A minibinder against a type I restriction-modification specificity protein

The target is a bacterial protein containing a type I restriction-modification DNA specificity domain, the kind of domain that selects the DNA sequence such a system recognizes. The site is a largely hydrophobic surface between two helices, bordered by loops that carry charged and polar residues. The binder is a 66-residue minibinder with two helices.

Target sequence: MRGKLVKQDPNDEPASVLLEKIKAEKQELIKEKKIKKTKPLPPITYDEKPFDIPDSWEWVRLGDVLDVRDGTHGTPKYVSDGVPLVTAKNLRNGKIDFSNIKYISESDAKKINERSQVNENDVLFAMIGTIGNPVLVNTDRIFSIKNVALLKANTLINMRFVYMYILTIQDLLLKNASGGNQKFLSLRKINKLPFSLPPLPEQVKIIKMVNSLFDKGKF

Starting binder sequence: MSKDELEKLKVENEKGLFELIEKAAAILDKIDKGYLTDEEAKQAIDELERILKELEELREEIKENQ

Predicted complex (target, then binder):
């Protein structure tokens, strides 16, 4: 079946049903005080839809489907031995580059990580400087983040799909950034970003197809 | 090519594959729904053919760099 593309499965739950499950889970987490209740995000307008999607998919606000956080914006005191502080320059080529990294005290890292603990399968991307450069976290190493957006993993969205989506919207990220010479993309703007949400089985199929084409040269 | 350059190329290739697959999924859905005029159907098929050609070219480039 070389050259076959992902087809819509009429038996899959549509993304509208998935979205209601995500919203229900989010309400439970708010009730448990694990995430903050936030104001409703505005509906997506026609002009905000960067490309056509299948009918079974949904355009959603990123903040409606993901728990979006950030780390510190201030600079903690650097120490010679401590916890790595990951910034934009440490997000390179889909990986965290620990080789030229500053360290902070364990007490400062604990404070920062109270709201911005990074776990495996979370997605990071830079909010300042070279905005974007996402990373799908695949390490259990403890670190803190500064001026880095944190998209928390959950079981209802494939986080590799999220990583790939952020890769593809670099121009949209820059368009939404504020400032002159030093661009900054605020958490408020990140929550409002449009996100194309497929049914969950389609998210998985798309990632499998990308991996198959890349790793084995097969379609 | 340096290791850094190879890693950057891998990311760019993954991005390209993902974009083309998403575009193709949208076009295939339009064709499968069957409400296109003859002109719209021709345009959709022509665009899908361009996407498939781009996918094949990108796949060959990835293969050469592995």
């Amino acid at each position: 079946m070389r050259g076959k593309l992902v087809k819509q499965d009429p038996n899959d739950e549509p993304a509208s049903v998935l979205l209601e499950k995500i919203k229900a889970e989010k309400q439970e987490l708010i009730k448990e005080k694990k995430i903050k209740k936030t104001k409703p995000l505005p509906p997506i307008t026609y002009d905000e839809k960067p490309f056509d999607i299948p009918d079974s998919w949904e355009w959603v606000r990123l903040g409606d489907v993901l728990d979006v956080r950030d780390g510190t914006h201030g600079t903690p005191k650097y120490v010679s031995d401590g916890v790595p502080l990951v910034t934009a320059k440490n997000l390179r080529n889909g990986k965290i580059d620990f080789s030229n990294i500053k360290y902070i005290s364990e007490s400062d890292a604990k404070k920062i990580n109270e709201r911005s603990q990074v776990n495996e399968n979370d997605v990071l991307f830079a909010m300042i400087g070279t905005i974007g450069n996402p990373v799908l976290v695949n390490t259990d190493r403890i670190f803190s983040i500064k001026n880095v957006a944190l998209l928390k993993a959950n079981t209802l969205i494939n986080m590799r799909f999220v990583y790939m989506y952020i890769l593809t919207i670099q121009d949209l990220l820059l368009k939404n950034a504020s400032g002159g010479n030093q661009k900054f993309l605020s958490l408020r703007k990140i929550n409002k970003l449009p996100f194309s949400l497929p049914p969950l089985p389609e998210q998985v199929k798309i990632i499998k197809m990308v991996n198959s084409l890349f790793d084995k040269g097969k379609f | 090519m340096s290791k850094d350059e190879l890693e950057k190329l891998k990311v760019e290739n993954e991005k390209g594959l993902f974009e083309l697959i998403e575009k193709a999924a949208a076009i295939l859905d339009k064709i499968d729904k069957g409400y296109l005029t003859d002109e719209e159907a021709k345009q959709a098929i022509d665009e899908l053919e361009r996407i498939l050609k781009e996918l094949e070219e990108l796949r060959e480039e990835i293969k050469e760099n592995q």

The structures and effects described here are all predictions from a model, and none has been checked by experiment.

In the starting complex, the binder's first helix lies along the site, with F18 near its middle facing target F161, M164 and Y165. One end of this helix meets target R92, N93 and K95, and the other meets the target loop from F51 to W57. Each candidate is made from the baseline, the best design so far, and compared with it.

The first candidate combines E19L and D29E and is expected to be a stronger binder. Binder D29 hydrogen-bonds to the backbone of target D55, but also sits near its negative side chain. The longer E29 keeps the contact with target P54, reaches Q8 and hydrogen-bonds to S56, which may ease the repulsion. L19 gives up the contact that E19 makes with target T168. The two effects cannot be separated, and both replacements enter the baseline.

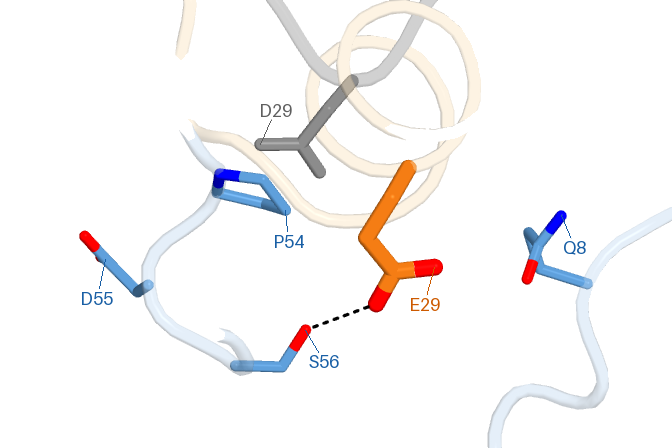
D29E beside target Q8, P54, D55 and S56, with the old side chain in gray, the new one in orange and target residues in blue. Dashes in these pictures mark polar contacts in a single prediction; a bond that most other predictions lack is treated as absent in the text.

With F18H and E56K, computed binding goes down sharply, and the model cannot place the binder reliably. In the baseline, F18 nestles among target F161, M164, Y165, T168, I206, I207 and V210, a mostly nonpolar pocket where a smaller, polar histidine would probably be poorly accommodated. E56K also removes the acidic partner of a salt bridge with target K4, so either change may contribute. The baseline stays as it is.

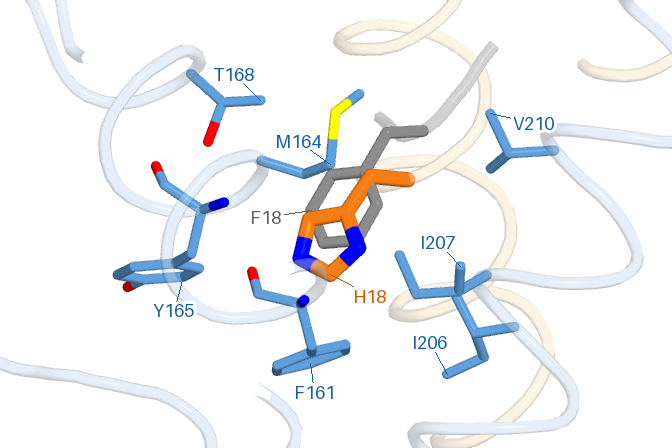
F18H, laid onto the baseline pose, among target F161, M164, Y165, T168, I206, I207 and V210.

The pair L17Y and E29N is predicted to be very harmful and likewise leaves the binding position uncertain. Binder L17 rests against target L213 and F214, where tyrosine may be too bulky. Asparagine at position 29 is shorter than glutamate and might not reach target S56. Without a dependable structure these remain conjectures, and neither replacement is kept.

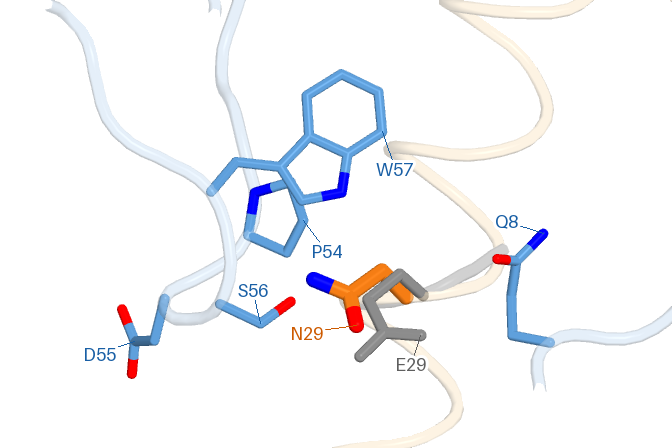
E29N, superimposed on the baseline pose, near target Q8, P54, D55, S56 and W57.

A candidate carrying K8E and K63V is expected to be a weaker binder. Position 8 only grazes target N93 with either side chain. Binder K63 lies against target G217 and shares a backbone hydrogen bond with it, whereas V63 scarcely reaches it. Valine favors helices less than lysine does and may disturb the local backbone. Binder D4 also loses a hydrogen bond to target N93, and L52 loses touch with target L5. The pair is set aside.

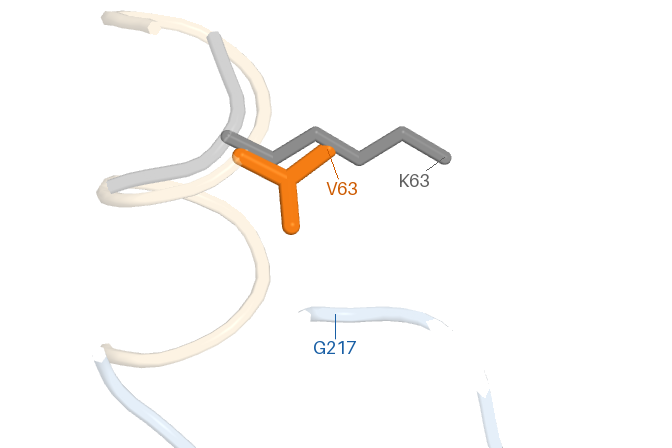
K63V next to target G217.

Computed binding goes up with I21V and E22L. Binder E22 places a charge against target F51 and W57 while hydrogen-bonding to S196. Leucine gives up that bond but retains both aromatic neighbors and adds F161, plausibly a better match for such a nonpolar patch. The smaller V21 loses target L213 but still meets I206, M209 and V210, and binder K23 now touches target F51. Both replacements are carried forward.

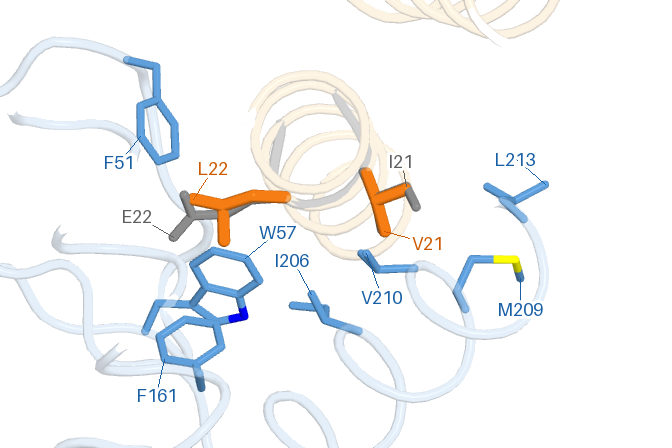
E22L and I21V with target F51, W57, F161, I206, M209, V210 and L213.

Together, K10E and L19S are predicted to be helpful, although the contacts do not show why. Binder E10 leans on target F214 as the lysine does, and S19, like the leucine, only brushes target T168. Position 19 appears to have little need for a large hydrophobic side chain. This candidate becomes the baseline.

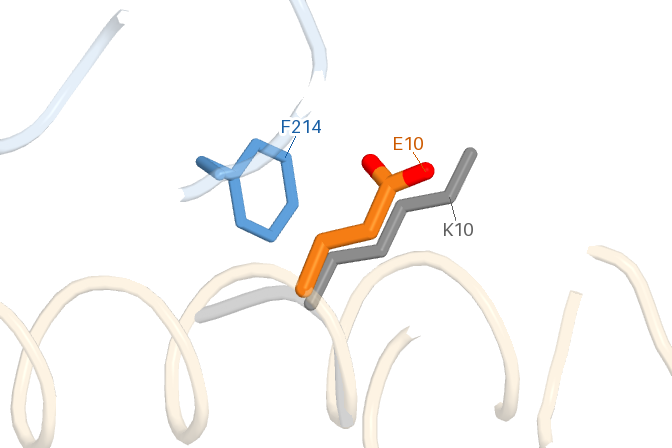
K10E beside target F214.

E14N with R59K is predicted to be harmless, leaving computed binding about level. Binder N14 keeps the glutamate's contacts with target M164 and F214, suggesting that this position can do without a negative charge. K59 only skims target L213 and G217, where the arginine rests more fully on L213. With no gain, the baseline retains E14 and R59.

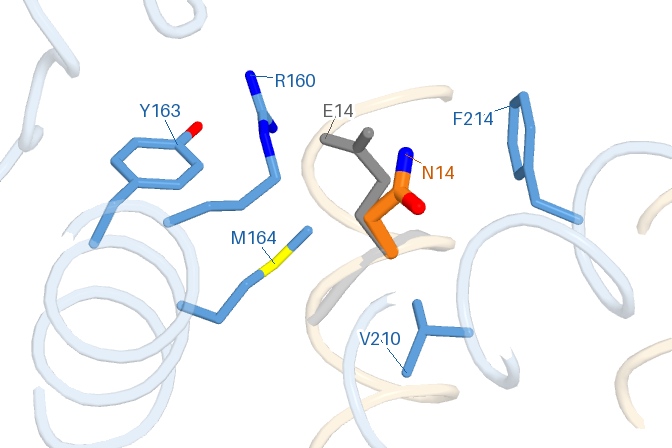
E14N near target R160, Y163, M164, V210 and F214.

The combination of A26N and K33R is expected to be a much weaker binder. Binder A26 fits against the rings of target F51 and W57, while asparagine meets D52, I53 and P54 instead. Its neighbor A25 loses target W57 and I206, as though the larger side chain were nudging the helix away from the hydrophobic surface. R33 makes only a glancing contact with target S56, where K33 has no lasting partner. New polar contacts elsewhere do not compensate, and both replacements are dropped.

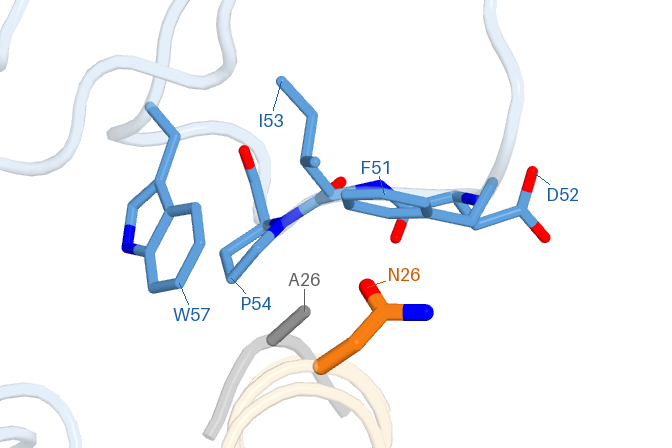
A26N alongside target F51, D52, I53, P54 and W57.

For F18L and I62L, computed binding falls steeply and no trustworthy arrangement of the complex emerges. Binder I62 has only marginal contact with target F214, whereas F18 occupies the central pocket, making the lost ring the likelier cause. Leucine is hydrophobic too, but may be too small to fill that space. The baseline is unchanged.

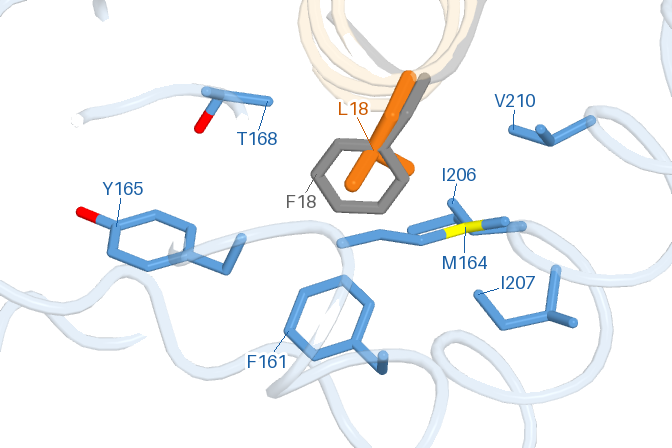
F18L with target F161, M164, Y165, T168, I206, I207 and V210.

L22M paired with E29D is predicted to be harmful. Methionine keeps target W57 and F161 and reaches I206, but loses F51. Returning to aspartate at position 29 preserves the contact with target P54 while forfeiting the hydrogen bond to S56. This fits the idea that glutamate's extra length is useful, although methionine may share responsibility. Neither is adopted.

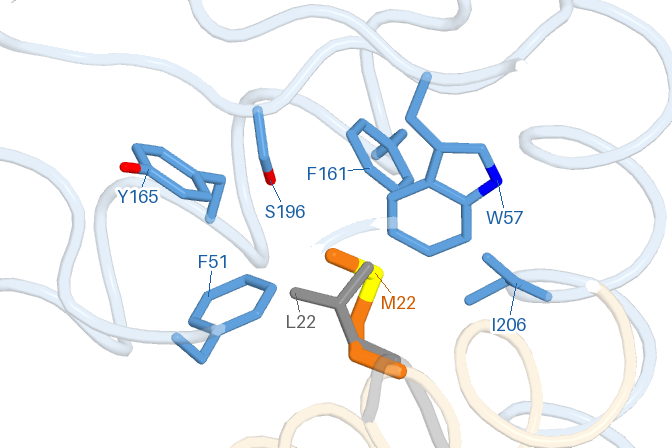
L22M among target F51, W57, F161, Y165, S196 and I206.

Two tyrosines, E14Y and K30Y, send computed binding down. Binder Y14 adds target V210 to its contacts with M164 and F214. Y30, however, hardly reaches target P54, whereas the lysine lies along I53 and P54 and forms a salt bridge with D52. Losing a complementary charge beside this acidic loop may outweigh any added hydrophobic contact, and the baseline stands.

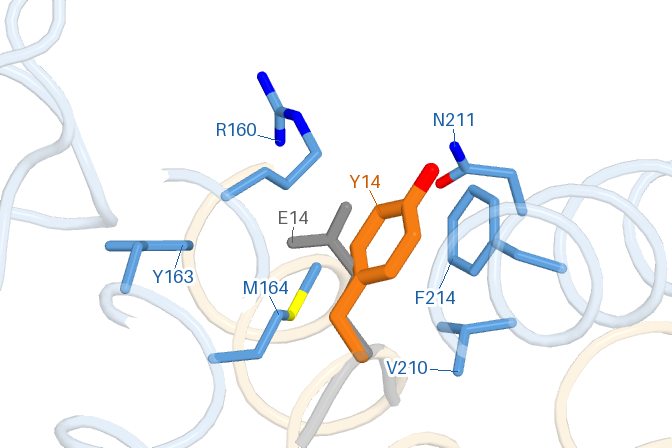
E14Y near target R160, Y163, M164, V210, N211 and F214.

The candidate with E7L and L17N is expected to bind far more weakly. Binder L7 still touches target N93 and K95 but cannot form the glutamate's salt bridge with K95. N17 loses target F214 and sets a polar amide against L213. Each replacement appears to put the opposite kind of chemistry where the baseline has a good match, and both are discarded.

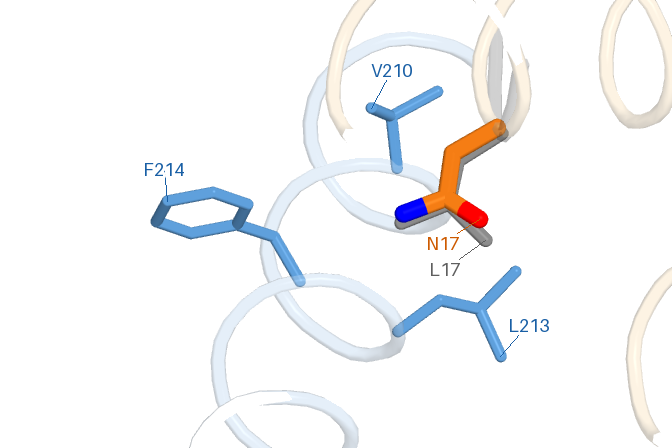
L17N facing target V210, L213 and F214.

A25Y and A26F are jointly predicted to be harmful. Both add contacts: binder Y25 reaches target E202 and hydrogen-bonds to it, and F26 adds target P54 to F51 and W57. Elsewhere, however, binder F18 loses target Y165, V21 loses I206, and L22 trades F51 for I206. The two rings probably prevent the helix from seating as closely, so that local gains come at the expense of the core. The alanines stay.

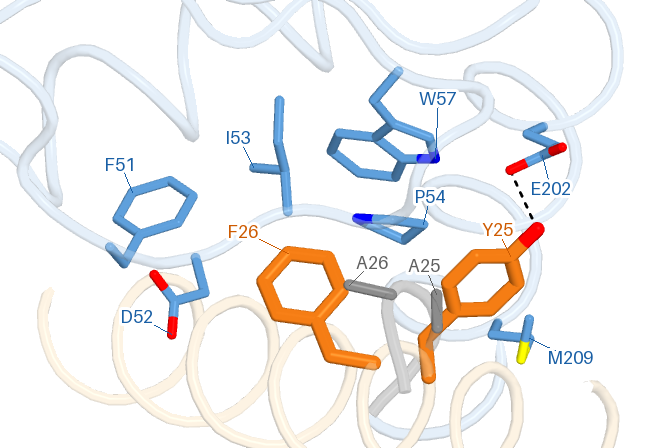
A26F and A25Y with target F51, D52, I53, P54, W57, E202 and M209.

With N13L and L28F, the design is expected to be a stronger binder. Leucine at position 13 offers target F214 a nonpolar partner in place of an amide. F28 reaches target R2 and L5, where the baseline's leucine has no persistent contact. The binder also shifts: L22 gains target I206 and A24 gains L5, while A25 leaves I206, A26 moves from W57 toward D52, and E29 loses its hydrogen bond to S56. The gain may reflect broader hydrophobic coverage, and both replacements join the baseline.

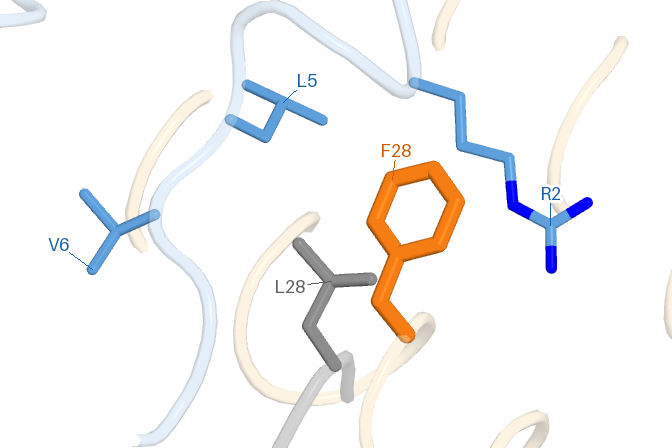
L28F beside target R2, L5 and V6.

Computed binding goes down a long way with F18L and A26E. Binder L18 keeps target F161, M164, Y165 and T168 but loses I206, I207 and V210, so it engages only one wall of the pocket that phenylalanine spans. E26 loses the alanine's contact with target I53 and brings a negative charge close to D52. Incomplete filling and repulsion are both plausible causes, and neither replacement is retained.

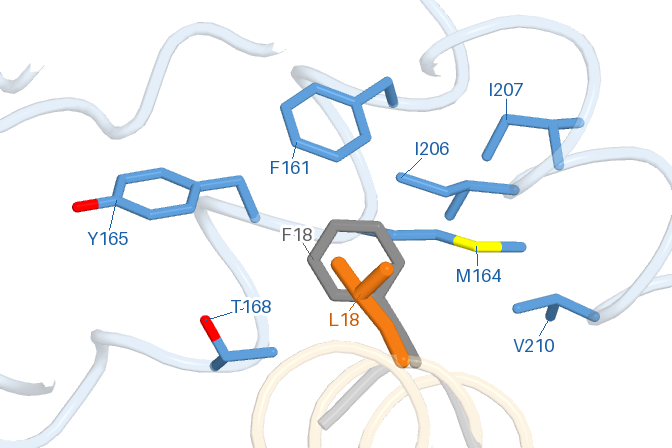
F18L among target F161, M164, Y165, T168, I206, I207 and V210.

K8V with K63W is predicted to be harmless but no improvement. Position 8 remains at the fringe of target N93. Binder W63 lies against target F214 and K218, where the lysine only grazes K218, but binder D4 loses its hydrogen bonds to target N93. A gain at one end of the interface may offset a loss at the other, and the baseline is kept.

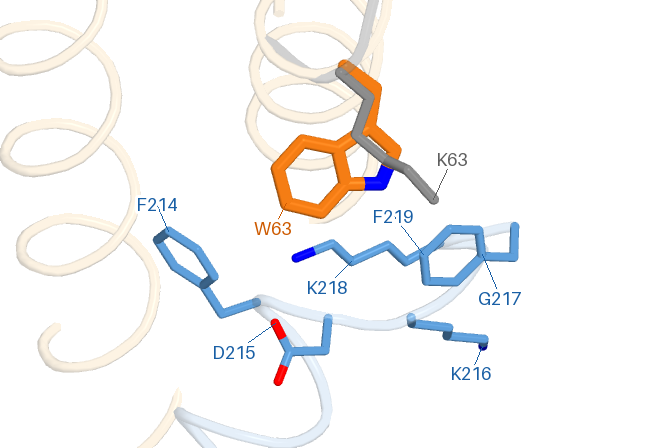
K63W near target F214, D215, K216, G217, K218 and F219.

The best design overall is the candidate that introduces N13L and L28F. It differs from the start by K10E, N13L, E19S, I21V, E22L, L28F and D29E, and is expected to be a much stronger binder, with a confidently modelled interface.

Final binder sequence: MSKDELEKLEVELEKGLFSLVLKAAAIFEKIDKGYLTDEEAKQAIDELERILKELEELREEIKENQ

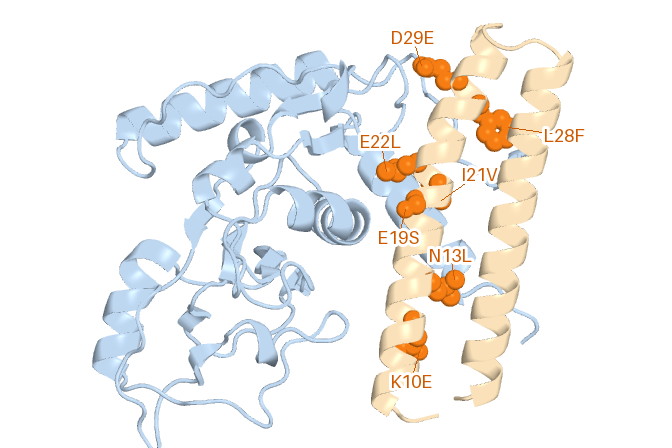
The whole final complex, with the target in pale blue, the binder in pale orange and side chains that differ from the start as orange spheres.

For this target, the predictions favor a helix with a hydrophobic center and complementary charges at its ends. Binder position 18 calls for phenylalanine, which spans the pocket from target F161 and M164 to I206 and V210. Around it, the favored side chains are leucine at 13 and 17 against target F214, valine at 21, leucine at 22 against target F51 and W57, and phenylalanine at 28 toward target R2 and L5. Positions 25 and 26 appear best left as alanine. At the edges, binder D4 and E7 pair with target R92 and K95, binder K30 and K33 pair with target D52 and D55, and glutamate is favored over shorter residues at 29.

The predictions argue against a smaller or polar residue at 18, a polar or bulky one at 17, enlarged side chains at 25 and 26, an acid facing target D52, and trading the salt bridges at 7 and 30 for hydrophobic contact. Because the replacements come in pairs, these preferences for individual positions remain inferences.